# Side-chain changes in a minibinder against an SRPBCC domain-containing protein

The target was an SRPBCC domain-containing protein, or one domain of it: MADFSTSIDIEAPPEVVFEHLVTAERMVSWMGQHAQLRPVPGGEFAVDINGYLIRGEYLEVDPPRRVVVSWGMAGAVDLPPGSSRVEFVLRPTPSGTNLSLRHTGLPDTRAKTHGAGWGNYLPRLRSAATGTDPGPDDWIPAASGISPG

Its binding site consisted mainly of strands and adjoining loops, faced by helices 1 and 3 of a 94-residue minibinder.

Starting binder: DPEYVKKKRKGFNKAKDWVRRINKGLLTEEEARKEGKELFKELFELYEELKKEYGGSELMKEIHKSFVSLFEILLKEDPDEEAKEYLEKIKADN

This is the structural model for those sequences.
Amino acid sequence: MADFSTSIDIEAPPEVVFEHLVTAERMVSWMGQHAQLRPVPGGEFAVDINGYLIRGEYLEVDPPRRVVVSWGMAGAVDLPPGSSRVEFVLRPTPSGTNLSLRHTGLPDTRAKTHGAGWGNYLPRLRSAATGTDPGPDDWIPAASGISPG
Amino acid sequence: DPEYVKKKRKGFNKAKDWVRRINKGLLTEEEARKEGKELFKELFELYEELKKEYGGSELMKEIHKSFVSLFEILLKEDPDEEAKEYLEKIKADN
Repeated sequence: MADFSTSIDIEAPPEVVFEHLVTAERMVSWMGQHAQLRPVPGGEFAVDINGYLIRGEYLEVDPPRRVVVSWGMAGAVDLPPGSSRVEFVLRPTPSGTNLSLRHTGLPDTRAKTHGAGWGNYLPRLRSAATGTDPGPDDWIPAASGISPG
Repeated sequence: DPEYVKKKRKGFNKAKDWVRRINKGLLTEEEARKEGKELFKELFELYEELKKEYGGSELMKEIHKSFVSLFEILLKEDPDEEAKEYLEKIKADN
């Protein structure tokens, strides 16, 4: 099992950043193409990211400070739906928000691709939350020289 | 990538781009309807292909939910009668 942690400073209020974690239209502005979100504990967390089906539930929803979801991939034996955990913590700063991300419960086989994925998606969240369209989500791990397995 | 992932990626990206272009006023009403008809047919054919290959699987249950949800969103942009029939056929598989 592997854990991934990172943080990013975003020049937008925590309330704006929070909306990008709980609203389907806002989610797909920075990650994926389609989402089905019910942002309450036990509610559906489903994001279709470049053909992959990310599936889980909201575990905690504490506006505007914290969102925890379970996370897995439909059809994946090593990372089945809901089998890992992603925590977003939003702390106000003088210029906006510090977002901390922690992804726990990743099998070792998925750690590099998920870490690289978050490195791609968090700057896109920053752009979307500050009002700049980050463009289409076209990130494919194999194209970056990172093995998909 | 598995072949179903590549095909779904392509179809869902086409759908997202079509909606974006409508919302930005980059298509006339006639262009949007014409492209929409082709898009809905392509998505329905993709759904039927995936059902044939993965029917009965837990993966297919999640694929099915995505297609139902996508069609409902796209029909809000263009309430095409043929596409409504596609959606009814997809829902009937549940």

The site presented the target's aromatic H34 and Y52, hydrophobic L53, polar Q33 and N50, and charged E44, D48 and R55. None of the binders was made or assayed, so all structures and outcomes are computed. Each design was built on and compared with the reference, the best binder up to that point, initially the starting sequence.

1. Relative to the reference, D1E made a far poorer predicted binder. At the binder's N-terminus, D1 had hydrogen-bonded to target Y52 and rested against it. Glutamate kept the charge and added only a methylene, yet the design could not be placed reliably on the target, leaving the cause unclear.

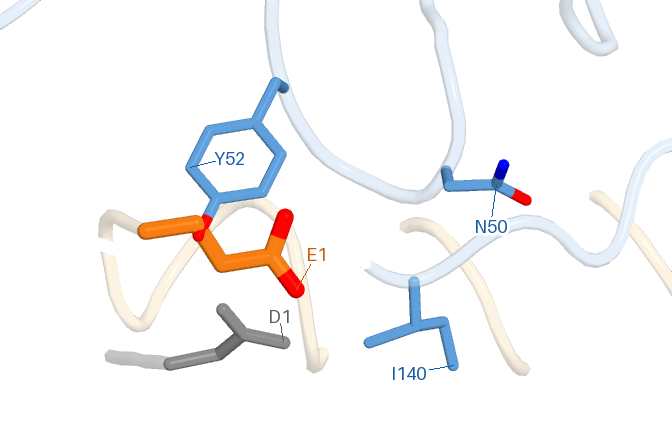
D1E overlaid on the reference pose near target N50, Y52 and I140, with the old side chain gray, the new one orange and target residues blue. Here and below, any dashes link polar atoms that lie close in one sampled model; the discussion ignores those that don't recur across predictions.

2. The binder bearing L70A was predicted to stick far worse than the reference. L70, on helix 3, had lain against target H34. No dependable binding mode emerged with alanine, which was probably too short to cover the ring.

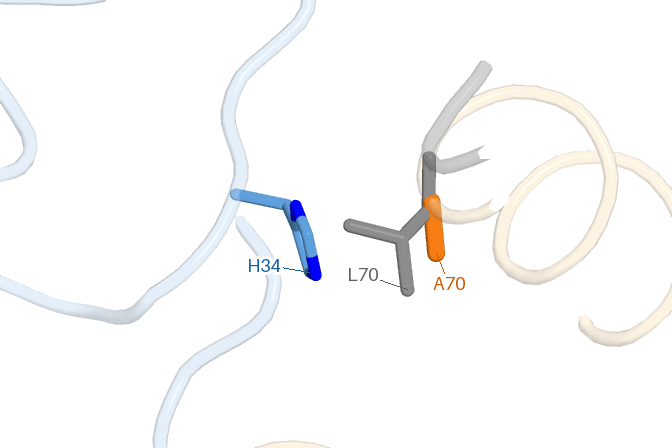
L70A beside target H34.

3. Together, R9L and I63A greatly weakened modelled binding. R9, on helix 1, had hydrogen-bonded to the backbone of target N50 and touched target I140, while I63, on helix 3, had only grazed target L53. The new complex was uncertain. Leucine's inability to donate that hydrogen bond was a plausible cause, but neither change was tried alone.

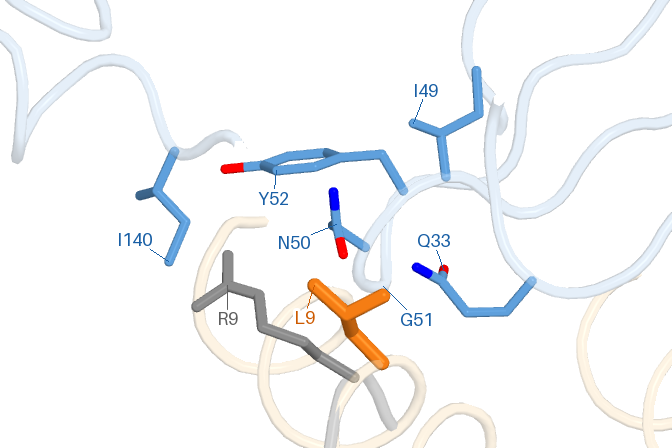
R9L overlaid on the reference pose near target N50, Y52 and I140.

4. With D1E and E77Y, the computed association improved greatly, and this design became the reference. Binder E1 kept the hydrogen bond to target Y52, though not the packing. Position 77, on helix 3, made no consistent target contact before or after. The contacts did not explain why the pair succeeded where D1E alone had failed.

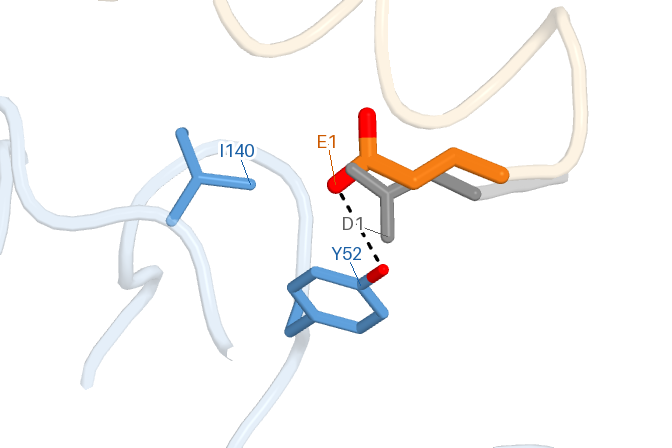
D1E beside target Y52 and I140.

5. For the binder carrying S69N, predicted association was strongly disfavored. S69, on helix 3, had hydrogen-bonded to target H34 and nestled against it and target Q36. Asparagine gave no reliable placement, suggesting that its larger amide did not fit where the hydroxyl had.

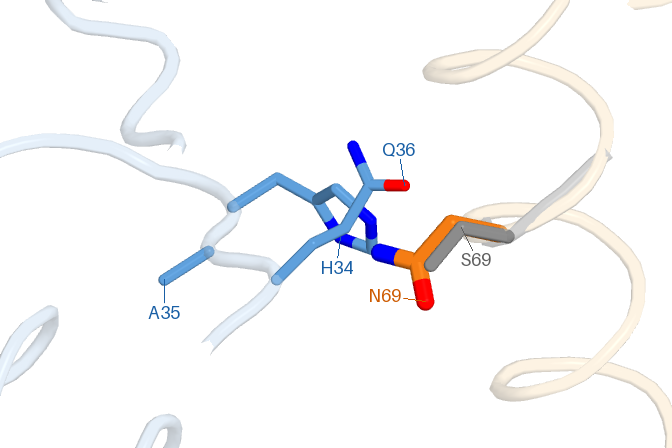
S69N overlaid on the reference pose near target H34, A35 and Q36.

6. V5I with K65R made a far poorer predicted binder than the reference. V5, on helix 1, had sat against target G51 and Y52, and K65, on helix 3, had formed a salt bridge with target E44. Both changes conserved the chemistry, but the complex was left poorly defined. Added bulk at either position could have been responsible.

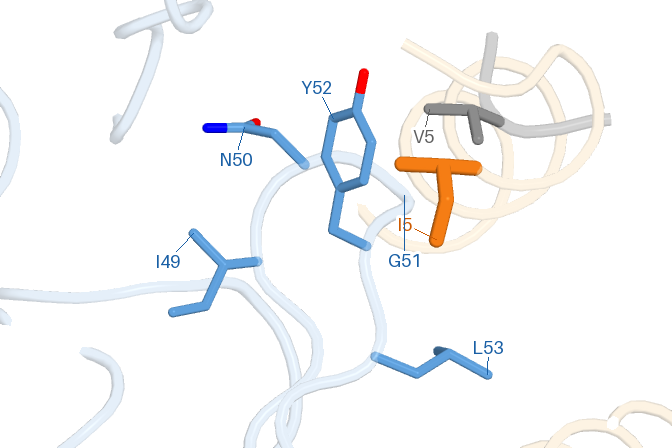
V5I overlaid on the reference pose near target G51, Y52 and L53.

7. The binder bearing R9S and N13T was expected to stick far worse. These helix 1 positions had hydrogen-bonded to the target's N50 backbone and Q33, respectively. The shorter hydroxyl side chains may have fallen short of those partners, although there was no trustworthy complex in which to check.

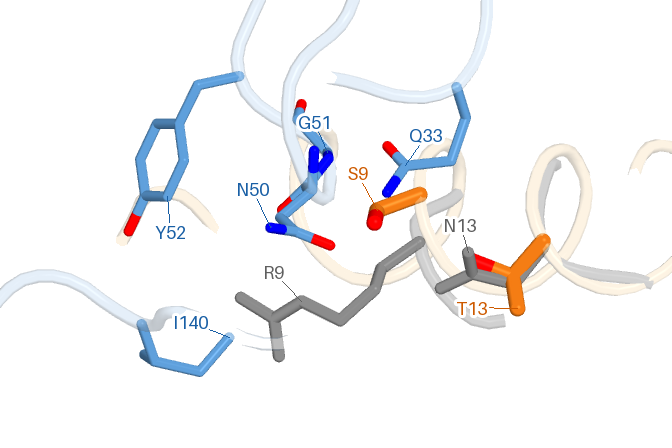
R9S and N13T overlaid on the reference pose near target Q33, N50 and I140.

8. K8N and E62Y left predicted binding about as it was and were not kept. On helix 1, N8 touched target G51, giving up lysine's salt bridge to target D48 and contact with L53. On helix 3, Y62 lost the salt bridge to target R55 but lay against the target's R55, A74 and P81. New contacts, including hydrogen bonds from binder Y4 to the target's A74 backbone and from binder S69 to target Q36, may have compensated.

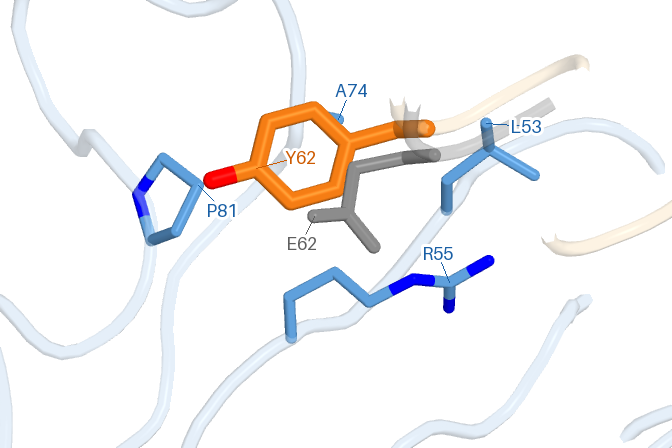
E62Y beside target L53, R55, A74 and P81.

9. With E1D, the modelled association deteriorated, so E1 stayed. The restored aspartate both hydrogen-bonded to and leaned on target Y52, so the contacts offered no explanation. Glutamate was favored here, with binder Y77, but disfavored in design 1, with E77, implying that the two positions depended on each other.

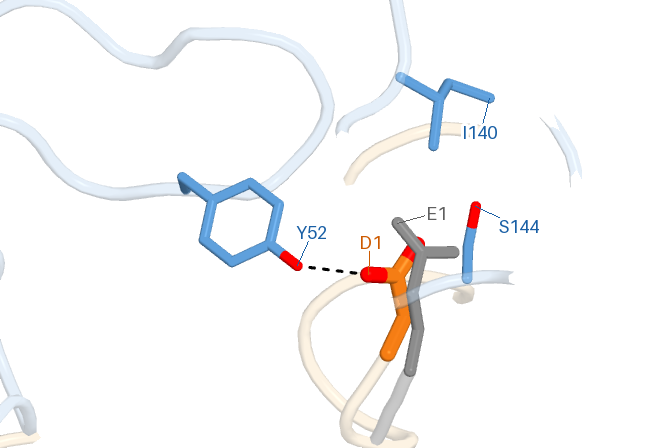
E1D beside target Y52, I140 and S144.

10. For the binder carrying N13R, predicted association was favored, making it the new reference. N13 had hydrogen-bonded to target Q33. Arginine still touched Q33 and reached farther, hydrogen-bonding to target N50 and the backbone of target D138. Its length and multiple donors probably suited these loops, outweighing the lost bond to Q33 and another between binder K16 and the target's G32 backbone.

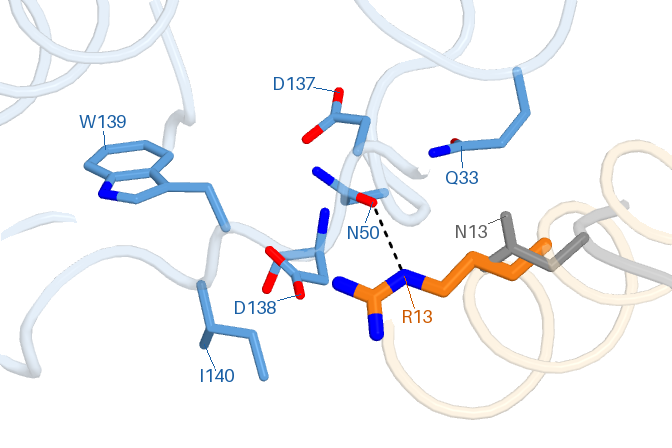
N13R beside target Q33, N50 and D138.

11. Relative to the reference, E1F and L70T made a far poorer binder in the predictions. Binder F1 could not keep the hydrogen bond to target Y52, and T70 only brushed target H34, which also lost contact with binder F12 and I73. Binder K65 ended up near the like-charged target R55. Either change might have loosened the interface.

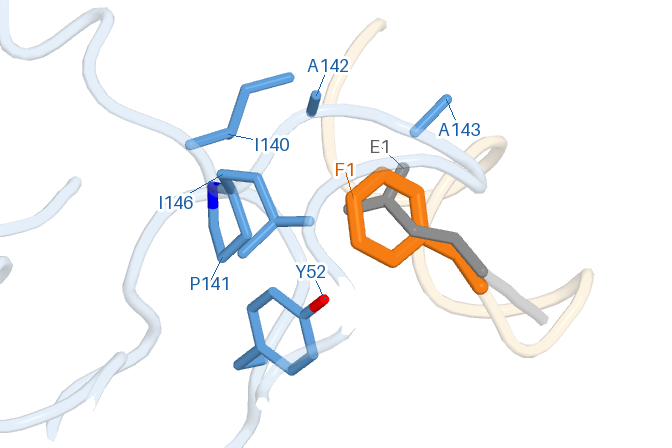
E1F beside target Y52, I140 and A142.

12. The binder bearing V5L and I73H was predicted to stick about as well as the reference, which was retained. Binder L5 still met target G51 and Y52, and H73, on helix 3, met target H34 as isoleucine had. New packing against target I146 and P148 may have balanced the loss of hydrogen bonds from binder E1 to target Y52 and from binder R13 to the target's D138 backbone.

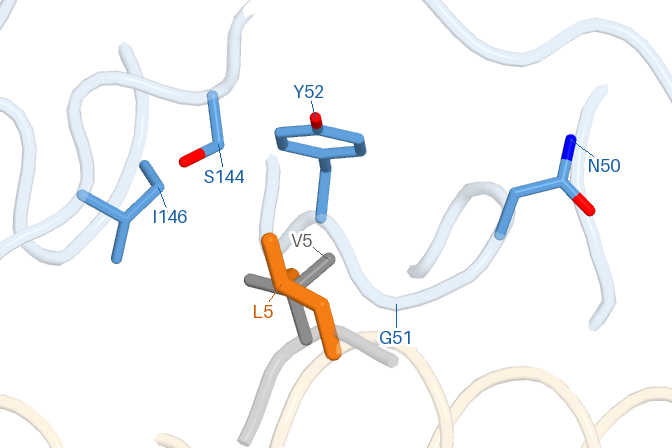
V5L beside target G51, Y52 and I146.

13. K8L strengthened computed binding and was carried forward. Leucine gave up the salt bridge to target D48 and contact with target G51, but stayed against target L53. A nonpolar side chain probably suited L53 better, and burying lysine's charge may have cost more than the salt bridge returned. The gain came despite binder F12, S69 and I73 losing their packing against target H34.

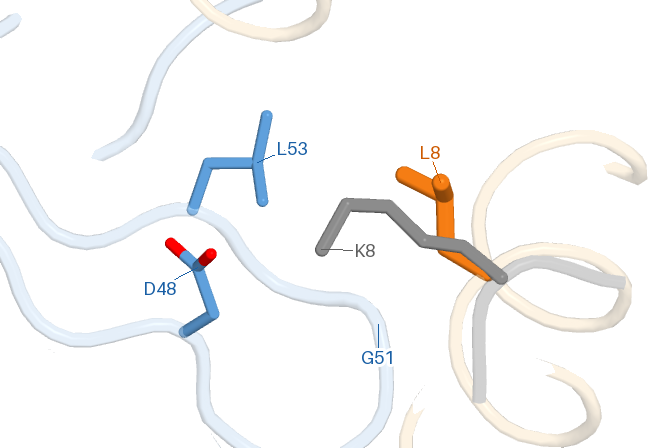
K8L beside target D48, G51 and L53.

14. With V5L alone, the predicted association deteriorated. Leucine touched target G51 and Y52 just as valine had, so the contacts gave no reason. The neutral result in design 12 had come with binder H73 and K8, either of which might have altered the effect.

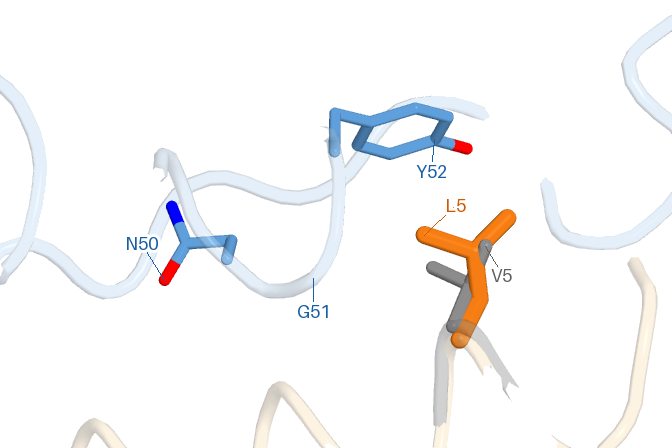
V5L beside target N50, G51 and Y52.

15. For the binder carrying K65E, modelled association was strongly disfavored. Lysine had paired with target E44, and the reversed charge yielded no credible complex, most likely because attraction had become repulsion.

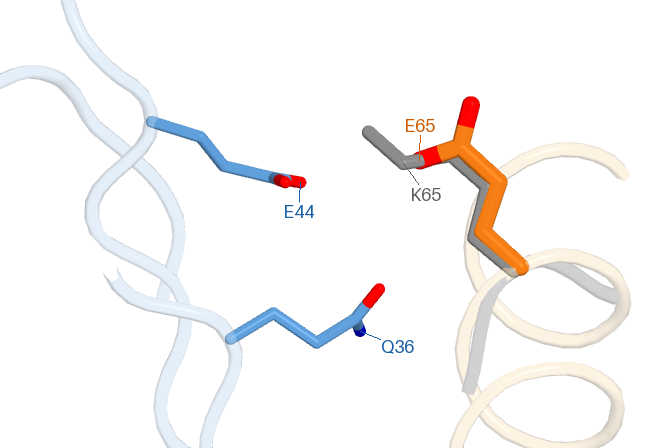
K65E overlaid on the reference pose near target Q36 and E44.

16. K16E with K65R made a far poorer predicted binder, with no settled position on the target. K16, on helix 1, had touched target Q33 and donated a hydrogen bond to the backbone of target V28, which glutamate could not do. Arginine could in principle still pair with target E44, but K65R had also been part of design 6, so neither change could be blamed alone.

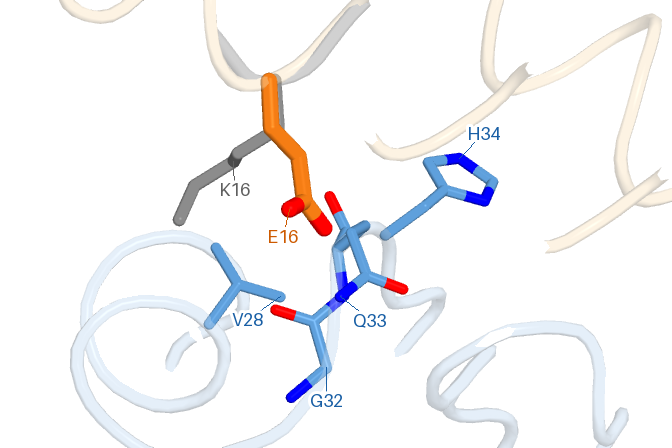
K16E overlaid on the reference pose near target V28, G32 and Q33.

Design 13 was the best overall. It carried D1E, K8L, N13R and E77Y, had a confidently modelled interface, and was predicted to bind far better than the starting binder.

Final binder: EPEYVKKLRKGFRKAKDWVRRINKGLLTEEEARKEGKELFKELFELYEELKKEYGGSELMKEIHKSFVSLFEILLKYDPDEEAKEYLEKIKADN

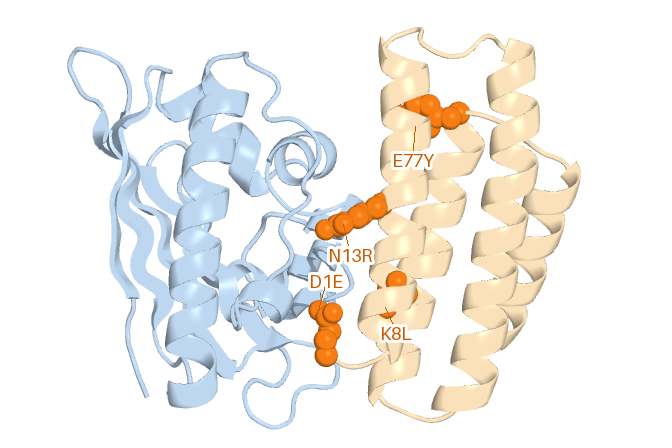
The final complex, with the target pale blue, the binder pale orange and side chains differing from the start as orange spheres.

On helix 1, the predictions favored leucine at position 8 against target L53, valine at 5 against target G51 and Y52, and long hydrogen-bond donors: R9 and R13 toward target N50, and K16 toward the target's V28 backbone. Of those donors, only R13 was supported by a single change. At the N-terminus, E1 beside target Y52 was favored only together with binder Y77.

On helix 3, they favored lysine at 65 opposite target E44, with a small serine at 69 and a full-sized leucine at 70 against target H34. Binder E62 paired with target R55, though tyrosine was tolerated there alongside K8N. Binder S66, never varied, hydrogen-bonded to target D48 and R55. The predictions argued against an acid at 65, a larger amide at 69, a smaller side chain at 70 and, less conclusively, extra bulk at 5 or 65 or removal of the donors at 9 and 16.